# Fitting an antibody to a bacterial thioesterase-like protein

We begin with an antibody Fv lying across a strand, nearby loops and a highly charged helix of its target, a bacterial fluoroacetyl-CoA-specific thioesterase-like domain-containing protein.

Here is the Fv: VH: QVQLQQSGPRLVRPSQTLSLTCAISGDSVTNSKFLWSWIRQSPSRGLEWLGRTIYKGRWHNDYAVSVKSRITVNPDTSRNQFTLQLNSVTPEDTALYYCARMYDGVMETKPEEEYWGQGTLVTVSS VL: QSALTQPASVSGSPGQSITISCTGTSSNIGGYAEVSWYQQHPDKAPKVLLYEVSWRMSGVSSRFSGSKSGNTASLTISGLQAEDQADYHCSSAAGKFQMVFGGGTKLTVL

And here is the target: MPNIQIGLKGEEEMVVGRLDLASMMGNIGAEVLSTHRVVLLMELAARNAIKTCIPEGMMTVGTFIRIQHLAASPLGSKVHAEAFLKKVDGRKLVFDVIARDEFEKIAEGENEQLMVSINKFLERVERKTIKKV

Predicted complex (target, then binder):
């Protein structure tokens, strides 16, 4: 694998909008950043760490995410995620991920990405599609 | 260990159907990790992939464009084998035919081994 | 004609390194990760050495390495040994559910 080294860092940032709130998930009155949006931000940070290192015809797919959502962030908060490549095991890439708002660390966890052939992946998916006449 | 044992006629006349069988031991034709493939080899054209079958909830067949109108690959779960049928053969179909088990993994960290049959030389001649 | 172009023959002396090329198009090698290299000794079935350009199958010597640039894949054999004398074939995905081979290269070890 070319130039994918432990210590690669990726980042991503968001500002919490109304579509990002836990109240959109049915938690009445919870005008705070929902956990699944934190997960999305962290995964984007991990993808950013390696996006320039992916060989032609390959992509990464998420295979594991573990997160602890440690603190709430209100509407309008700026939230920053970082991902650090800590392990490379063949095609498996393991990241430590963190997220912070302007005040504190709000989440931490681990993300695994697997490097796969785009063609093989899409062929596998197409085999699940009902063939139409 | 996995073994692929080929059988079938060695001489076929033009316009007839070439039929070959590949018997599998040490694995199942329904093992969804593997493509059960036919490949042929001739001095003039080298190796040529012909087609394959795989079981993933149902049987899926893929055939090379060059032979798609004439080829069928049939699995047989009761006998744990798969067959090649190539219709309307011509002398250009004369070749050494192989069956093979090829890996179809995507999410695994490394591939499984390929296994090839012993080869069957088929001559298409009057 | 083979979809992938390989030199008909290559030769080298024991201990040398040689490279075998495999040239296709953006519709196969240039567009797909599924590029493999096979070794075939006389009267034997081909044996896969490398898959997905550069990954060695289990038990394959580190003397065998692979790379790809644009529409050309390369197999490099370092420290040539007499038993490396064989035919070598490349293969590639060639669109959805399609696979093609190169014409093959005869390697002679002098």
């Amino acid at each position: 694998m070319p130039n994918i080294q432990i210590g690669l860092k990726g980042e991503e940032e968001m500002v919490v909008g109304r579509l990002d709130l836990a109240s959109m998930m049915g938690n009445i009155g919870a005008e705070v950043l929902s956990t699944h949006r934190v997960v999305l931000l962290m995964e984007l940070a991990a993808r950013n760490a390696i996006k320039t290192c992916i060989p032609e015809g390959m992509m990464t797919v998420g295979t594991f995410i573990r997160i602890q959502h440690l603190a709430a962030s209100p509407l309008g908060s700026k939230v920053h995620a970082e991902a650090f490549l800590k392990k490379v095991d063949g095609r498996k890439l393991v990241f430590d991920v963190i997220a912070r708002d302007e005040f504190e660390k709000i989440a931490e966890g681990e993300n695994e990405q697997l490097m796969v052939s785009i063609n093989k992946f899409l062929e596998r998916v197409e085999r699940k599609t009902i063939k139409k006449v | 260990q996995v073994q692929l044992q080929q059988s079938g006629p060695r001489l076929v006349r033009p316009s007839q159907t070439l039929s070959l069988t590949c018997a599998i031991s040490g694995d199942s034709v329904t093992n969804s990790k593997f493509l059960w493939s036919w490949i042929r080899q001739s001095p003039s054209r080298g190796l040529e992939w012909l087609g394959r079958t795989i079981y993933k909830g149902r049987w899926h067949n893929d055939y090379a464009v060059s032979v798609k109108s004439r080829i069928t690959v049939n699995p047989d779960t009761s006998r744990n084998q798969f067959t090649l049928q190539l219709n309307s053969v011509t002398p250009e179909d004369t070749a050494l035919y192989y069956c093979a088990r090829m890996y179809d993994g995507v999410m695994e960290t490394k591939p499984e081994e390929e296994y090839w049959g012993q080869g069957t030389l088929v001559t298409v001649s009057s | 004609q083979s979809a992938l172009t390989q030199p008909a023959s290559v030769s080298g002396s024991p201990g040398q390194s040689i490279t075998i090329s495999c040239t296709g198009t953006s519709s196969n090698i240039g567009g797909y990760a599924e590029v493999s290299w096979y070794q075939q000794h006389p009267d034997k079935a081909p044996k896969v050495l490398l898959y997905e350009v550069s990954w060695r199958m289990s038990g394959v010597s580190s003397r065998f390495s692979g790379s790809k640039s644009g529409n050309t894949a390369s197999l490099t054999i370092s420290g040539l040994q007499a038993e490396d004398q064989a035919d070598y074939h490349c293969s590639s995905a060639a669109g959805k559910f399609q696979m093609v081979f190169g014409g093959g290269t005869k390697l002679t070890v002098l």

Numbering runs sequentially along each chain. Heavy-chain Val106 and Met107 cover a hydrophobic patch of target Val61, Leu114, Val116 and Phe121. Both chains reach the target helix, Asn119 to Lys128, and the light chain also meets the loop carrying target Arg91. Every structure, and every verdict on whether binding rises, falls or holds, is computed rather than measured.

## 1. Heavy-chain V106I

Heavy-chain Val106, in CDR-H3, rests against target Val116, Lys120, Phe121 and Arg124. With V106I, predicted binding comes out about equal to the running best, our starting design. Isoleucine keeps most of those neighbours but loses Val116, and heavy-chain Met107 leaves target Val61. The extra bulk apparently buys nothing, so valine stays.

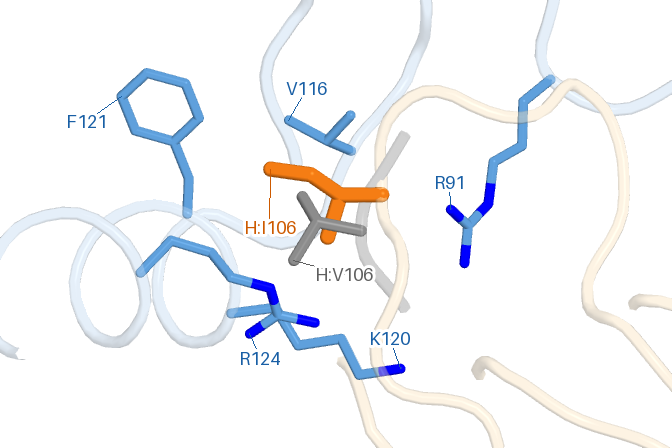
Heavy-chain V106I, with the old side chain gray, the new one orange, and target residues including Val116 and Phe121 blue. Dashes in these pictures mark polar contacts in a single prediction; the discussion ignores those that don't recur across predictions.

## 2. Light-chain Q98H

Light-chain Gln98, in CDR-L3, has no lasting contact with the target. Q98H is predicted to be unfavorable for binding. The variant cannot be placed reliably, so contacts offer no explanation. We keep glutamine.

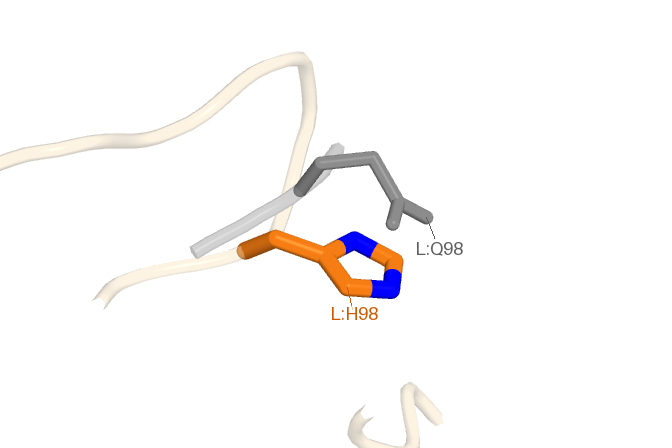
Light-chain Q98H, with no target residue near enough to draw.

## 3. Light-chain E34D

Light-chain Glu34, in CDR-L1, hydrogen-bonds to target Ser117, Asn119 and the backbone of Lys120. The E34D variant's computed affinity is higher than that of the running best. Aspartate retains the bonds to Ser117 and Asn119 and still touches Lys120, though the backbone bond goes. Perhaps the shorter acid serves this polar site with less flexibility to give up. We carry E34D forward.

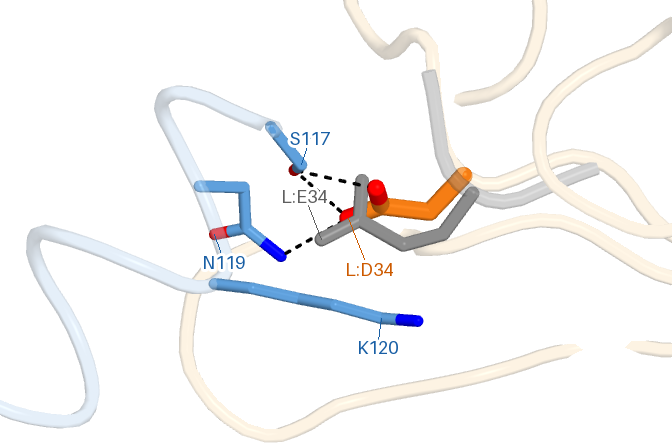
Light-chain E34D beside target Ser117, Asn119 and Lys120.

## 4. Heavy-chain E108Q

Back in CDR-H3, heavy-chain Glu108 makes a backbone hydrogen bond to target Arg91. With E108Q in place, the binder is predicted to underperform the running best by a wide margin. No dependable pose emerges. Glutamine could make the same backbone bond, so we might suspect the loss of negative charge near the arginine. Glutamate stays.

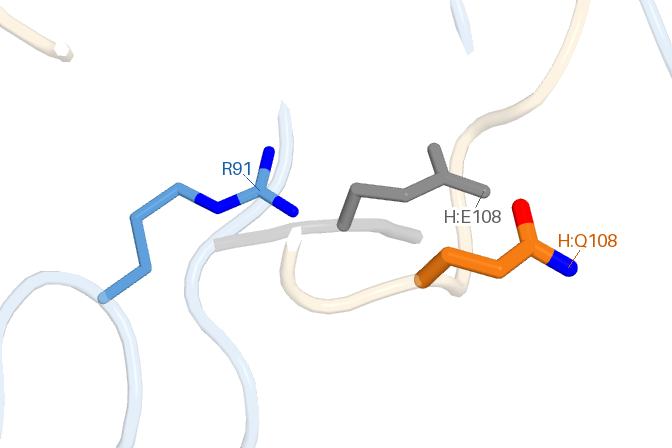
Heavy-chain E108Q beside target Arg91.

## 5. Light-chain D34L

Light-chain Asp34 hydrogen-bonds to target Ser117 and Asn119 and leans on Lys120. The D34L variant's modelled affinity sinks far below the running best, and its placement is uncertain. Leucine's side chain cannot hydrogen-bond, which plausibly explains why either acid does better here. We keep aspartate.

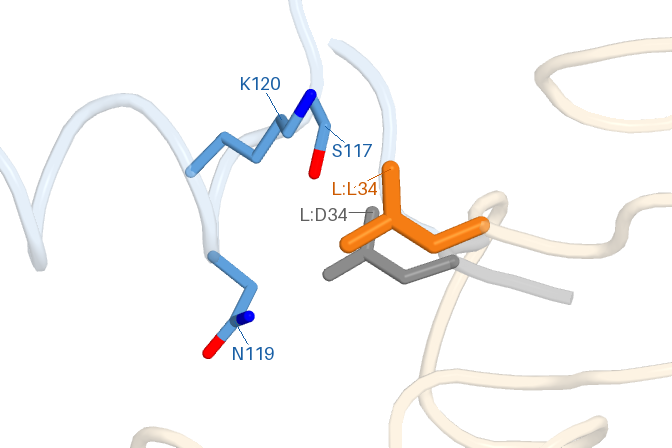
Light-chain D34L beside target Ser117, Asn119 and Lys120.

## 6. Light-chain E52Q

In CDR-L2, light-chain Glu52 now forms salt bridges with target Arg91 and Lys120. Against the running best, the E52Q variant loses heavily on predicted affinity. We get no trustworthy pose, but a neutral amide cannot form salt bridges, so the charge likely matters in this basic neighbourhood. Glutamate stays.

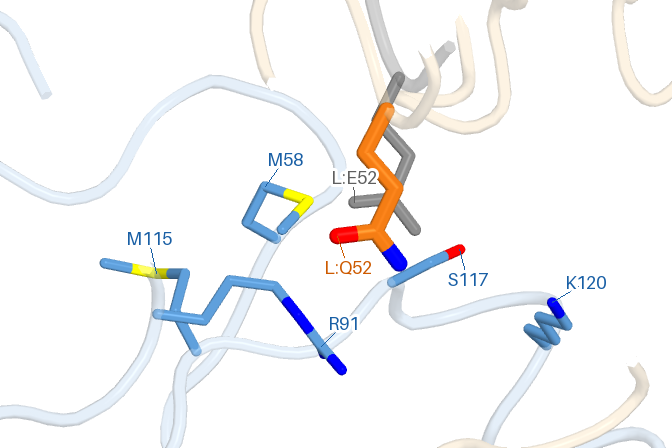
Light-chain E52Q near target Met58, Arg91 and Lys120.

## 7. Light-chain Y32L

Light-chain Tyr32, in CDR-L1, lies against target Asn119. With Y32L, computed binding comes out far weaker than for the running best. The new contacts are unresolved, though a flat ring may cover the asparagine's amide better than a branched side chain can. We retain tyrosine.

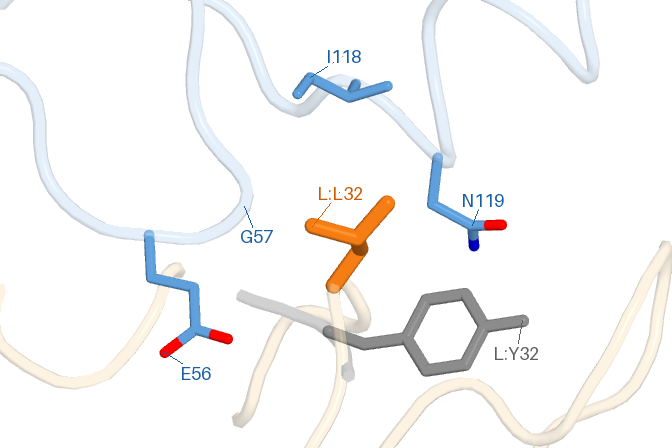
Light-chain Y32L near target Gly57, Ile118 and Asn119.

## 8. Heavy-chain T109E

Heavy-chain Thr109, in CDR-H3, just grazes target Asp89, Arg91 and Lys92. T109E is predicted to be neutral for binding. The glutamate approaches the similarly charged Asp89, while heavy-chain Val106 regains a contact with target Arg124 that lapsed with light-chain E34D. Those effects may cancel. The running best is unchanged.

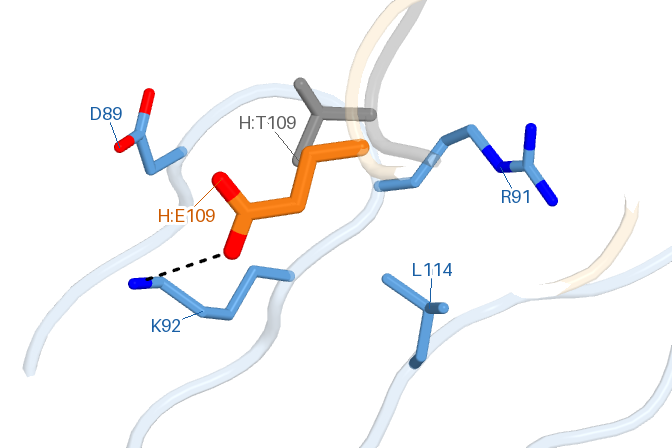
Heavy-chain T109E near target Asp89, Arg91 and Lys92.

## 9. Heavy-chain K56L

Over in CDR-H2, heavy-chain Lys56 sits close to another positive charge, target Arg124. The K56L variant's predicted affinity is much higher than that of the running best.

Look at what changes. Leucine nestles against target Arg124, Arg127 and Lys128. Heavy-chain Ser32 gains a backbone hydrogen bond to Arg124, and heavy-chain Ile54 meets Arg127, although heavy-chain Arg52 loses its salt bridge to target Glu123. Remember that arginine and lysine have long hydrocarbon stems. Leucine probably exploits them while relieving the repulsion. We carry K56L forward.

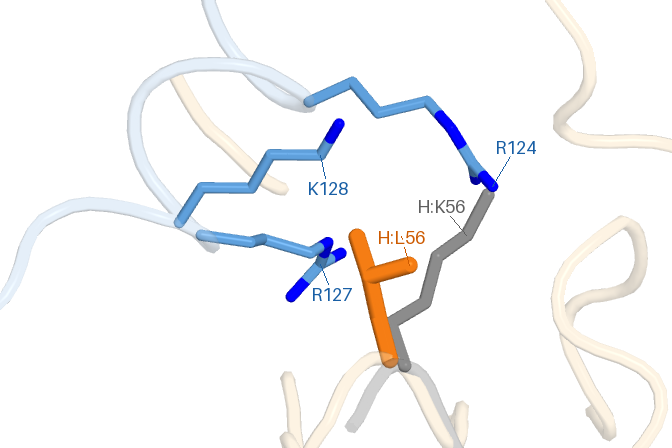
Heavy-chain K56L beside target Arg124, Arg127 and Lys128.

## 10. Light-chain W55Y

Light-chain Trp55, in CDR-L2, covers target Met1, Gly90 and Arg91. With W55Y in place, the binder is predicted to match the running best. Tyrosine keeps Gly90 and Arg91 but gives up Met1, suggesting that a smaller ring suffices. The running best keeps tryptophan.

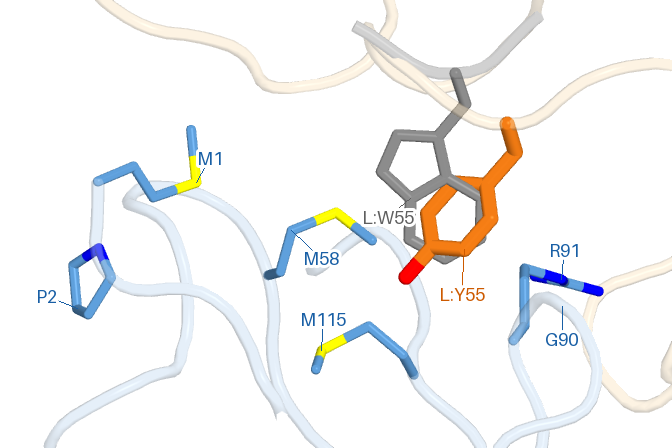
Light-chain W55Y near target Met1, Gly90 and Arg91.

## 11. Heavy-chain T109E/P111V with light-chain W55Y

Heavy-chain Thr109 now touches target Asp89 and bonds backbone to backbone with target Arg91. Heavy-chain Pro111, also in CDR-H3, has no regular partner, and light-chain Trp55 covers target Met1, Gly90 and Arg91. Against the running best, the T109E/P111V/W55Y variant wins on predicted affinity.

The new glutamate forms a salt bridge with target Lys92, despite lying near Asp89. The valine brushes Arg91, and the tyrosine covers Gly90 and Arg91. Light-chain Glu52 loses its bridge to Arg91. Replacing proline might free the loop to reach Lys92, but P111V has not been tested alone, and the other edits were each neutral, so none earns sole credit. All three go forward.

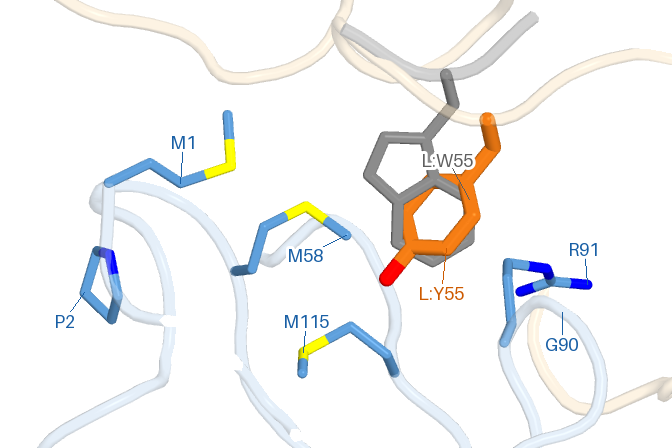
Light-chain W55Y in the combined variant, near target Met1, Gly90 and Arg91.

## 12. Light-chain E52P

Light-chain Glu52 now simply rests against target Met58. With E52P, modelled binding comes out far weaker than for the running best. Proline still touches Met58, but heavy-chain Val106 loses a backbone hydrogen bond to target Arg91, and heavy-chain Met107 leaves target Phe121. Like glutamine, proline removes a charge that may help even without a salt bridge, and it may also distort the loop. Glutamate stays.

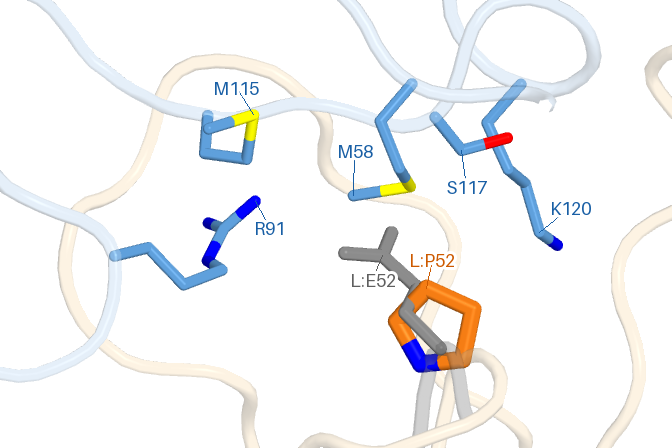
Light-chain E52P near target Met58, Arg91 and Lys120.

## 13. Light-chain M57R

Light-chain Met57, in CDR-L2, makes no consistent target contact. M57R is predicted to be neutral for binding. Arginine finds no steady partner either, which probably explains the tie, despite some shifting contacts elsewhere. We keep methionine.

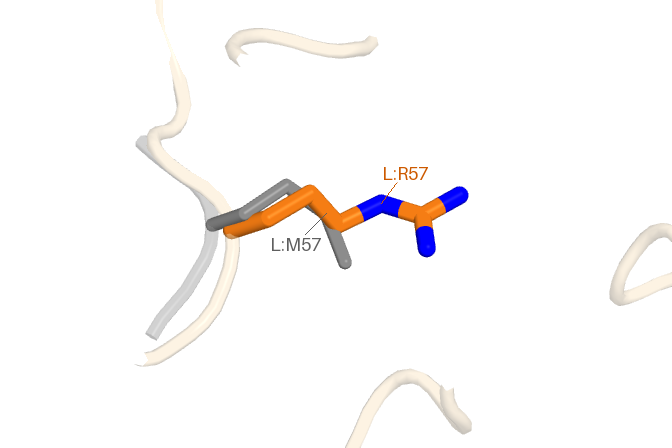
Light-chain M57R, with no target residue near enough to draw.

## 14. Heavy-chain V111D with light-chain Y51E/F97D

Heavy-chain Val111 and light-chain framework residue Tyr51 both skim target Arg91. Light-chain Phe97, in CDR-L3, lies across target Glu123, Glu126 and Arg127, with a backbone hydrogen bond to Glu123. The V111D/Y51E/F97D variant's computed affinity is lower than that of the running best.

Light-chain Glu51 bridges to Arg91, while heavy-chain Asp111 finds no stable partner. Light-chain Asp97 keeps the backbone bond but trades the ring's packing for a negative charge beside Glu123. Salt bridges appear elsewhere, yet heavy-chain Leu56 and Asp62 let go of Arg127. Lost packing may outweigh the new ion pairs, though we cannot separate the edits. None is kept.

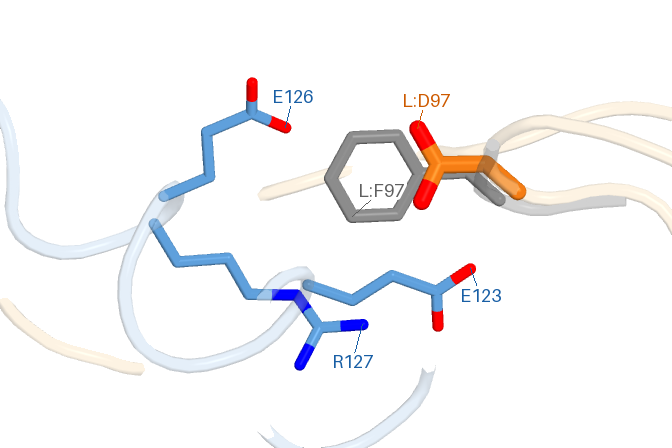
Light-chain F97D beside target Glu123, Glu126 and Arg127.

## The resulting design

Variant 11 is our overall best, carrying heavy-chain K56L/T109E/P111V and light-chain E34D/W55Y. It is predicted to bind far better than the start, with moderate confidence in the modelled interface.

Here is its sequence: VH: QVQLQQSGPRLVRPSQTLSLTCAISGDSVTNSKFLWSWIRQSPSRGLEWLGRTIYLGRWHNDYAVSVKSRITVNPDTSRNQFTLQLNSVTPEDTALYYCARMYDGVMEEKVEEEYWGQGTLVTVSS VL: QSALTQPASVSGSPGQSITISCTGTSSNIGGYADVSWYQQHPDKAPKVLLYEVSYRMSGVSSRFSGSKSGNTASLTISGLQAEDQADYHCSSAAGKFQMVFGGGTKLTVL

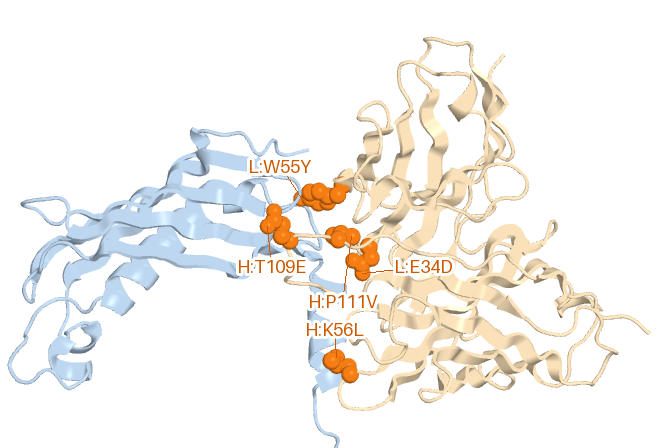
The final complex, with the target pale blue, the binder pale orange and the changed side chains as orange spheres.

So what does this target want? Along its helix, the predictions favor hydrophobic cover for long charged side chains, above all leucine over lysine at heavy-chain 56 and, less certainly, phenylalanine at light-chain 97. Around target Ser117 and Asn119, they favor a short acid at light-chain 34 and tyrosine at light-chain 32. Heavy-chain Val106 and Met107 occupy the hydrophobic patch, with no gain from isoleucine at 106.

Near target Arg91, they favor glutamates at heavy-chain 108 and light-chain 52, and accept tryptophan or tyrosine at light-chain 55. Heavy-chain Glu109 and Val111 are supported only together with that tyrosine. And they warn against removing the established acids, putting leucine in the polar site, pointing a positive charge at target Arg124, or assuming that more salt bridges will repay lost packing.